Mutating a minibinder against the transcriptional regulator SlyA

The target is the transcriptional regulator SlyA from Pseudomonadota.

Target sequence: MLSNLTITQRTISMKPSIGLCIHQLSRLWRSVLDQELATLGLTQTTGVALVYIHAEGEGIAQTELARILAVEHPSLVRTLDQLVKLELIERRACQDDRRSKRLFLTEKGKALVEPVNTVRERCQLQVMQGLSEDQATQFQHTLNLLQSNALALTERSKNPT

Starting binder: SFFRERFRRLRRRFRRIEAAGGSADGDDISRAIFAARFLYQQSGDEDIRAELLEILERLRRLQ

Predicted structure:
Amino acid sequence: MLSNLTITQRTISMKPSIGLCIHQLSRLWRSVLDQELATLGLTQTTGVALVYIHAEGEGIAQTELARILAVEHPSLVRTLDQLVKLELIERRACQDDRRSKRLFLTEKGKALVEPVNTVRERCQLQVMQGLSEDQATQFQHTLNLLQSNALALTERSKNPT
Amino acid sequence: SFFRERFRRLRRRFRRIEAAGGSADGDDISRAIFAARFLYQQSGDEDIRAELLEILERLRRLQ
């Protein structure tokens, strides 16, 4: 759709929508990951959660993982339910009650971490094909800044005082 | 993402592992190596990436 603009229309200061582009890119990138992870019985959502549990340390609280992933708690619960059903993680109750559960990889889950991460890394290289090293580094820096800005704005909305 | 908090957590894990030296659990070392690689891939900051590479080198010497 955007590629149909004429040269004359392009000179009418039509700035690209970064937000819409990022949204479409995220959906397409997820689709690539879902296709590749299917051979491991996973999706982008379950695979990323598995890798984060491994990376952040076993015993991470479910609420802390939701914070790190920047997802709503109900969405994370559904993802974790899928991982439990696949026998890749266990949830254990905290000492102070059932509300706060801690997450542990099973042996089966541990065995999948490197294969999942290999797929994730390969897909990233494929999607970023054609970028120079300087372009890739600058893009990562830009993404880090945008994420920081977005996080700050969401924190203001949650704590308006 | 809460990158800076995750980075601080990794540095604490790394210091704990180094303090344990030869007593460090091999699974802990392997997970910390994974975490450092994972964080490296998520930062465009050259100083942070250099520190993560140093952490990686030192963790690998403990394997």

All structures and effects described here are computational predictions, judged at the binding interface rather than measured.

The first variant of the binder, Arg31Tyr/Arg37Ser/Glu46Arg, is predicted to be very damaging compared with the starting design, and it yields no reliable bound structure. In the starting binder, Arg31 rests against target His54, Arg37 forms salt bridges with target Glu114 and Glu121, and Glu46 only grazes the target. Serine cannot replace those charge pairs, which is a plausible cause, although the three mutations cannot be separated.

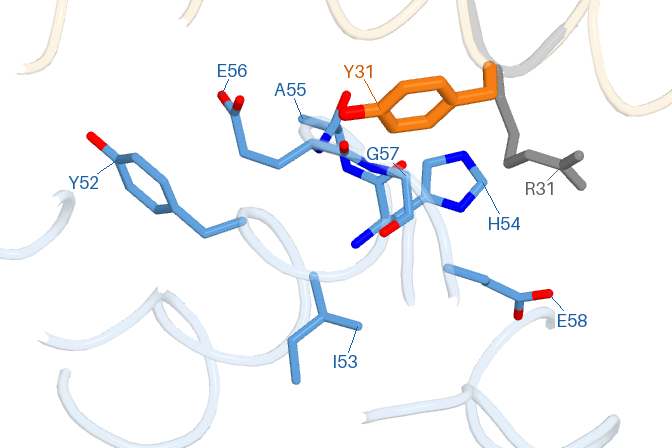
Arg31Tyr overlaid on the earlier pose near target His54 and Glu58, with the old side chain gray, the new one orange and target residues blue. Each close-up shows one of several predicted models, with close polar atoms joined by dashes; some don't hold up in repeat predictions, and the text doesn't count them.

With Phe2Arg/Ser30Ala, the modelled interaction gets much weaker, and the binder's placement becomes uncertain. Binder Phe2 lies against target Arg67, Ile68 and Leu151, while Ser30 has no lasting contact. The likelier culprit is Arg2, which would bring a positive charge to a largely greasy patch beside a target arginine.

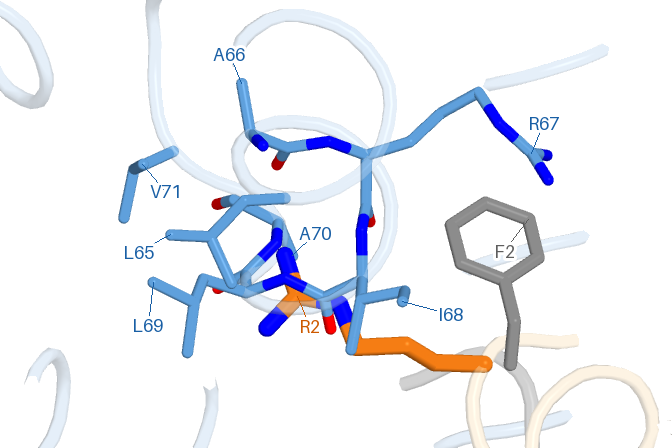
Phe2Arg overlaid on the earlier pose near target Arg67 and Ile68.

Leu39Phe/Ser43Ala is computed to be favorable and becomes the running best. Binder Leu39 has no steady partner, whereas the larger Phe39 ring reaches target Glu56. Position 43 just brushes target Gln140 and Asn144 as either serine or alanine. Elsewhere, binder Gln42 gains a hydrogen bond to target Tyr52, while Arg6 loses some packing and Gly44 loses a backbone hydrogen bond. The new ring contact may explain the gain, but this pair alone cannot establish that.

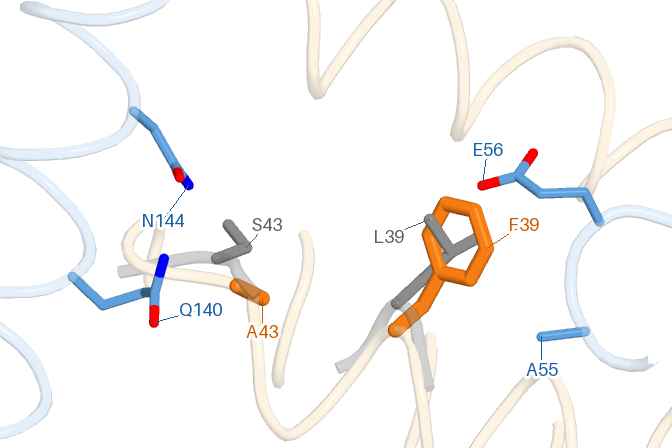
Leu39Phe and Ser43Ala with target Ala55, Glu56, Gln140 and Asn144.

Arg13Asn/Phe38Tyr/Gln42Leu is expected to hurt relative to the new running best. The shorter Asn13 gives up the hydrogen bonds that Arg13 makes to the backbone of target Ala55 and Glu56. Binder Tyr38 still sits on target Val51, Tyr52 and Ala55 but loses Arg120. Binder Leu42 keeps the backbone hydrogen bonds to target Gln140 and Asn144, yet its nonpolar side chain cannot bond to Tyr52. Any of these losses could contribute.

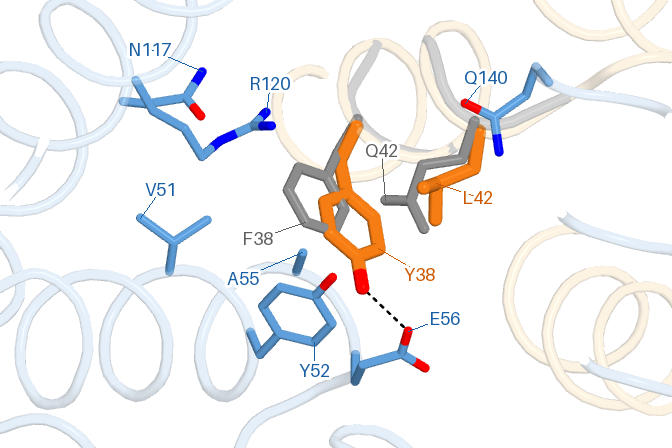
Phe38Tyr and Gln42Leu with target Val51, Tyr52, Ala55, Arg120 and Gln140.

Ala35Arg/Ala43Phe is predicted to diminish binding sharply. Binder Ala35 fits against target Ala55, and arginine trades that packing for a hydrogen bond to the same residue's backbone. Phe43 remains at the fringe. Some contacts appear elsewhere, but binder Glu5 loses its salt bridge to target Arg67, Arg6 leaves target Ile68, and Arg13 lets go of target Ala55. These losses all fall on the binder's first helix, suggesting that the added bulk disturbs how it sits.

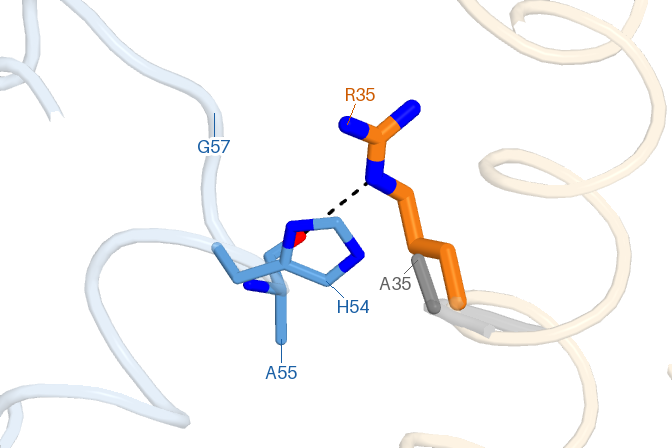
Ala35Arg with target His54, Ala55 and Gly57.

For Arg31Leu/Phe38Gln/Ala43Leu, the computed effect is strongly unfavorable, with no dependable pose to inspect. In the running best, binder Arg31 touches target His54, Ala43 is peripheral, and Phe38 covers target Val51, Tyr52, Ala55 and Arg120. Replacing that ring with a polar amide probably costs hydrophobic contact, though the other mutations may share the blame.

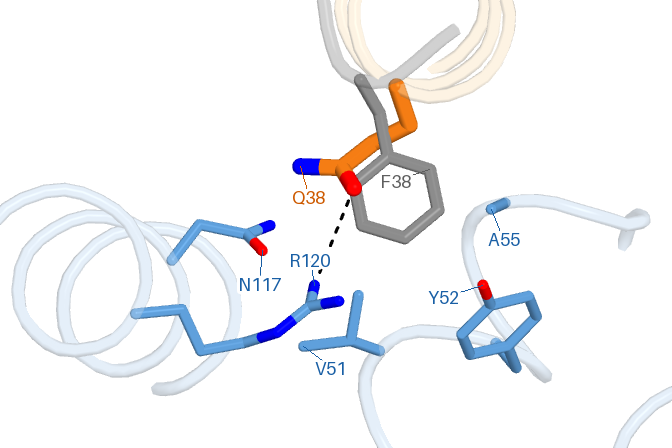
Phe38Gln with target Val51, Tyr52, Ala55 and Arg120.

Phe3Tyr on its own makes the modelled interaction weaker. Binder Phe3 hardly meets target Asn144, whereas tyrosine packs against it and hydrogen-bonds to both Asn144 and Gln147. The contacts do not explain this result, which is a reminder that extra hydrogen bonds need not improve a design.

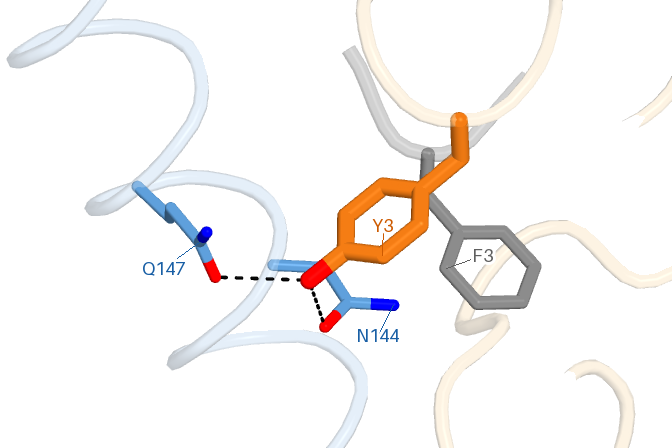
Phe3Tyr with target Asn144 and Gln147.

Arg6Ala/Arg9His/Phe38Tyr is expected to hurt badly, and no convincing complex emerges. Binder Arg6 normally pairs with target Glu56 and leans on Ile68, while Arg9 pairs with target Glu64. Alanine and a mostly neutral histidine are poor substitutes opposite these acids. Tyr38 still allowed a pose in an earlier variant, so suspicion falls mainly on the missing arginines.

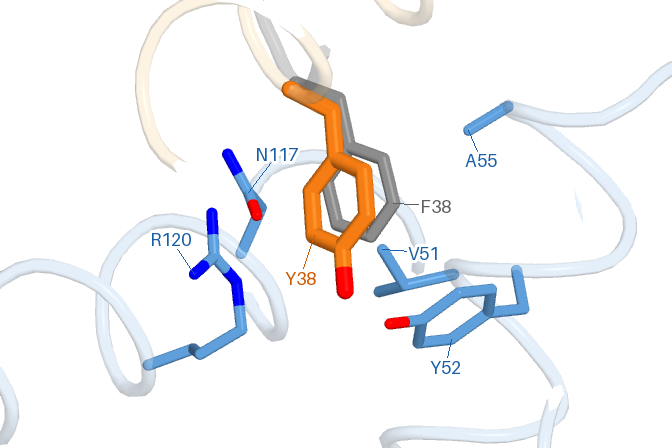
Phe38Tyr overlaid on the earlier pose near target Val51, Tyr52, Ala55 and Arg120.

Phe2Leu is predicted to boost binding, and it is carried into the running best. Leucine keeps the packing against target Arg67, Ile68 and Leu151, although a backbone hydrogen bond to target Ser148 disappears. Binder Arg6 regains its packing on target Glu56, and Gln42 loses its bond to target Tyr52. The patch may simply accommodate a smaller, flexible hydrophobe more comfortably than a ring.

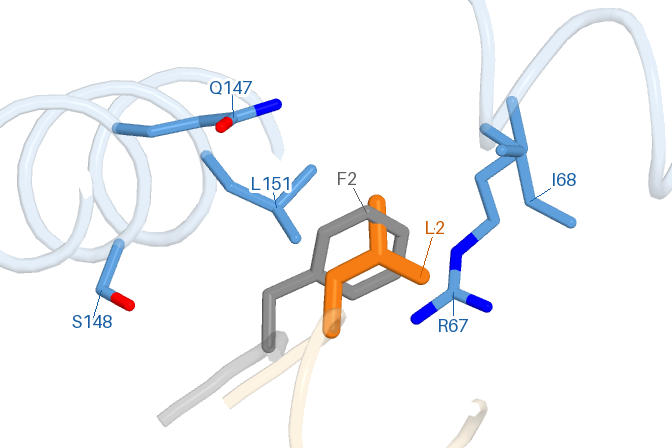
Phe2Leu with target Arg67, Ile68, Ser148 and Leu151.

Arg13Phe/Phe34Val/Asp45Lys leaves the modelled interaction far weaker and the docking unresolved. Binder Phe34 spans target Val51, His54, Ala55, Val113, Glu114 and Asn117, a surface that valine is probably too small to cover. In addition, a phenylalanine side chain cannot reproduce Arg13's hydrogen bond to the backbone of target Ala55, and Lys45 reverses the charge of a residue that bonds to target His141.

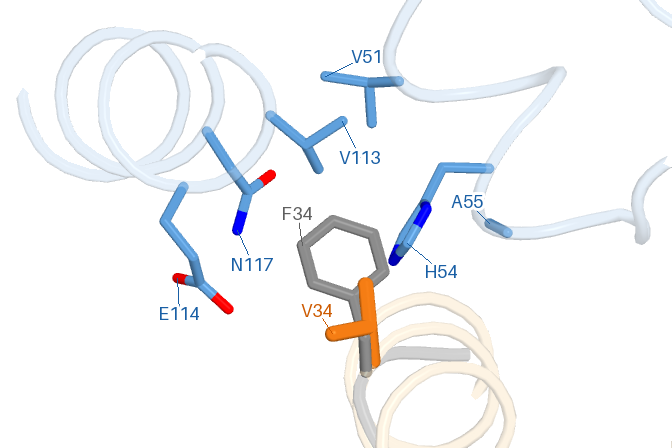
Phe34Val overlaid on the earlier pose near target Val51, His54, Ala55, Val113, Glu114 and Asn117.

Phe39Gln/Gln42Val is computed to be highly unfavorable. Binder Gln39 retains only a glancing contact with target Glu56. Val42 keeps the backbone hydrogen bond to target Gln140 but loses the one to Asn144, and binder Arg9 ends up near the like-charged target Arg67. Valine branches close to the backbone and suits helices poorly, so it may compound the loss of the ring.

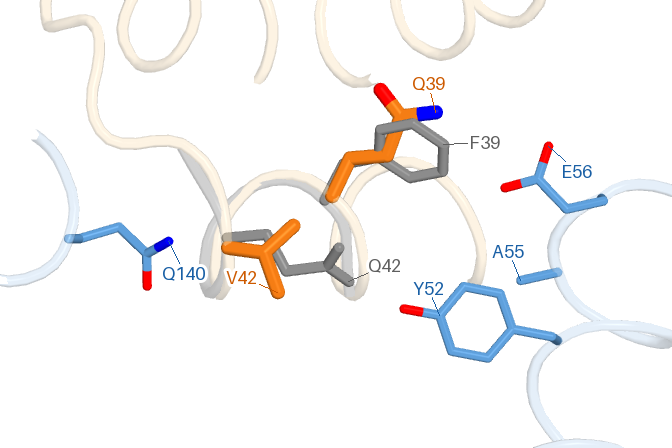
Phe39Gln and Gln42Val with target Tyr52, Ala55, Glu56 and Gln140.

Leu2Ile/Glu5Lys/Arg13Val is predicted to be severely damaging, and the binder finds no trustworthy position. Binder Glu5 forms a salt bridge with target Arg67 despite lying near target Glu64, so lysine could turn that attraction into repulsion. Valine removes the side chain that reaches the backbone of target Ala55. Isoleucine keeps position 2 hydrophobic but changes its shape, with an effect that cannot be isolated here.

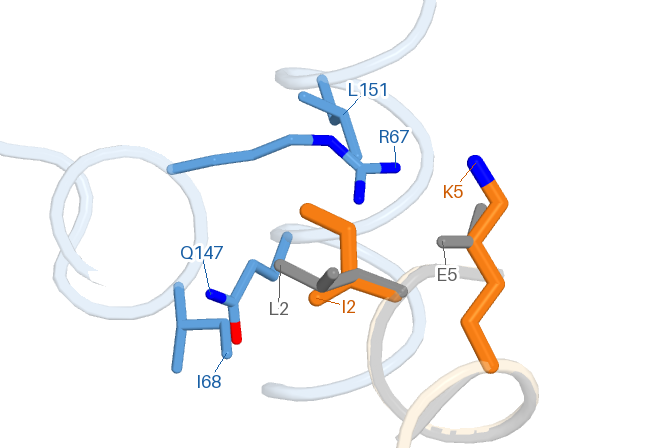
Leu2Ile overlaid on the earlier pose near target Arg67, Ile68 and Leu151.

With Leu2Val/Arg37His, predicted binding drops steeply, again without a credible pose. Valine has less reach than leucine toward target Arg67, Ile68 and Leu151. Binder Arg37 only skims target Glu121 in this running best, which points toward position 2, although histidine could also forfeit a broader attraction to nearby acids.

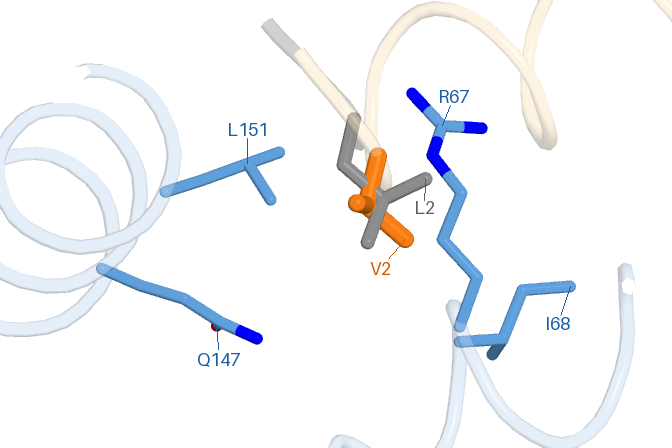
Leu2Val overlaid on the earlier pose near target Arg67, Ile68 and Leu151.

The single mutation Leu2Asp is expected to hurt. Aspartate forms a salt bridge with target Arg67 but abandons leucine's packing, and binder Glu5 loses its own bridge to that arginine. The new charge pair apparently just replaces an existing one, at the price of a hydrophobic contact.

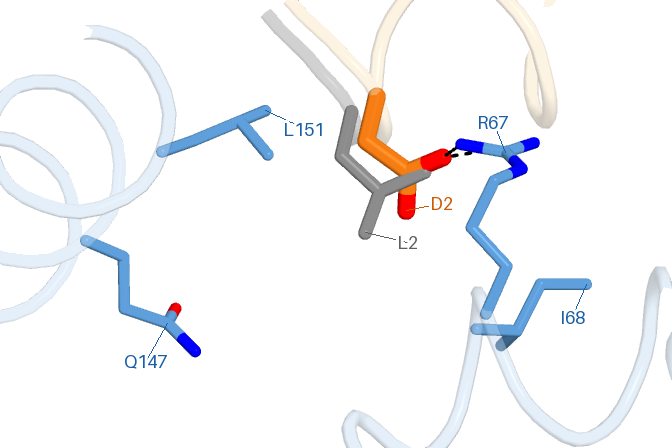
Leu2Asp with target Arg67, Ile68 and Leu151.

Asp27Glu/Glu46Pro/Ile55Met is predicted to be advantageous, and all three mutations join the running best. Binder Asp27 has no persistent contact, but glutamate, one methylene longer, makes a salt bridge with target Lys110. Binder positions 46 and 55, in the third helix, have no steady target contact before or after. The bridge is the visible explanation, though effects on the binder's own fold remain possible.

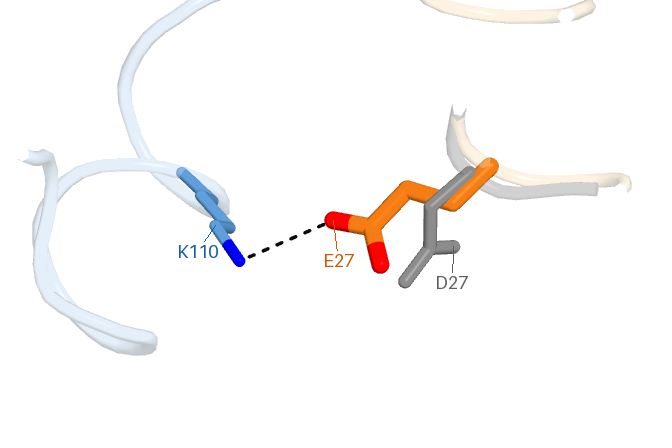
Asp27Glu with target Lys110.

Arg6Lys/Gln42Ile/Ala43Leu is computed to be very unfavorable, leaving the binding mode undefined. Lysine keeps the charge of binder Arg6 but may not reproduce its fit against target Glu56 and Ile68. The other two mutations put bulky hydrophobes where the binder's backbone at position 42 bonds to target Gln140 and Asn144. Either disturbance could be responsible.

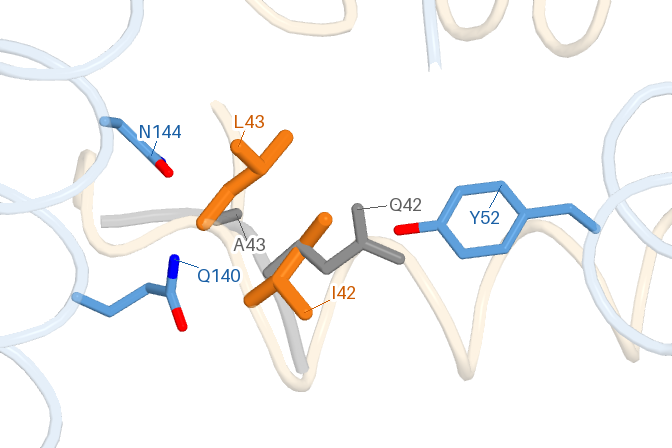
Gln42Ile and Ala43Leu overlaid on the earlier pose near target Tyr52, Gln140 and Asn144.

The reversion Phe39Leu is predicted to diminish binding. Position 39 loses its contact with target Glu56, while binder Leu2 slips off target Ile68 and Arg31 stops packing on target Glu58. This isolates the value of Phe39 in the running best and suggests that the ring also helps seat other parts of the binder.

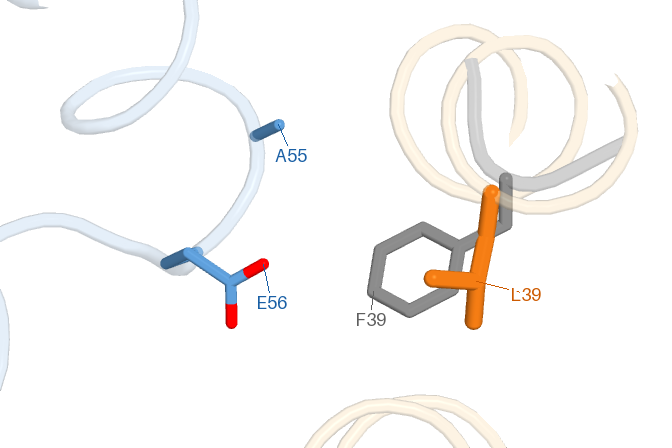
Phe39Leu with target Ala55 and Glu56.

Gly44Pro is predicted to be tolerated, with essentially no change, and the running best keeps its glycine. Either residue in this binder loop only brushes target His141 and Asn144. Binder Arg37 loses its salt bridge to target Glu121 and Gln42 its backbone bond to target Asn144, evidently at little net cost.

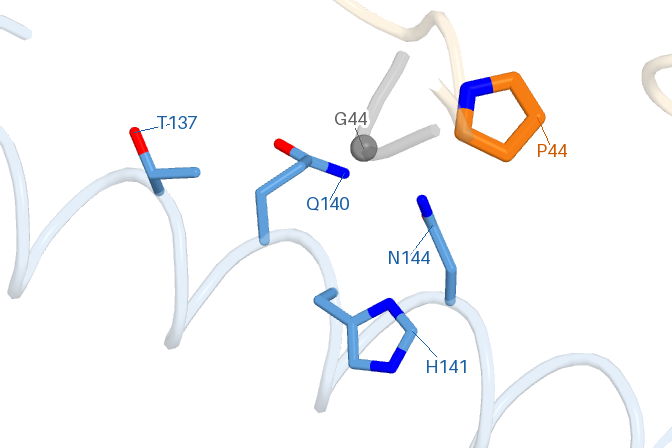
Gly44Pro with target Thr137, Gln140, His141 and Asn144.

The best design overall carries Phe2Leu/Asp27Glu/Leu39Phe/Ser43Ala/Glu46Pro/Ile55Met. Its interface is modelled with confidence, and its predicted interaction is much stronger than that of the starting binder.

Final binder: SLFRERFRRLRRRFRRIEAAGGSADGEDISRAIFAARFFYQQAGDPDIRAELLEMLERLRRLQ

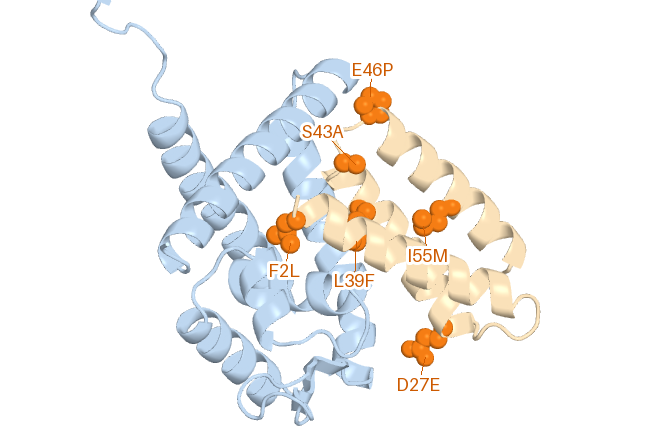
The final complex, with the target pale blue, the binder pale orange and side chains that differ from the start shown as orange spheres.

Against SlyA, the predictions favor a binder whose second helix presents Phe34 and Phe38 to the target surface around Val51 and Ala55, with a small Ala35 between them and Phe39 against target Glu56. On the first helix, they favor leucine at position 2 for target Arg67, Ile68 and Leu151. The single mutations at positions 2 and 39 give the clearest evidence, while most other preferences are inferred from combined changes.

Around that packing, the models favor long, complementary charged side chains: binder Arg6 and Arg9 for target Glu56 and Glu64, Arg31 for target Glu58, Arg37 for target Glu114 and Glu121, Glu5 for target Arg67, and Glu27 for target Lys110. Binder Arg13 bonds to the backbone of target Ala55, Gln41 to target Arg120 and Glu121, and the backbone of Gln42 to target Gln140 and Asn144. The predictions argue against shrinking the aromatic residues or making them polar, stripping the arginines, adding bulk at positions 35 and 43, putting valine or isoleucine at 2 or 42, and trading hydrophobic packing for a new salt bridge.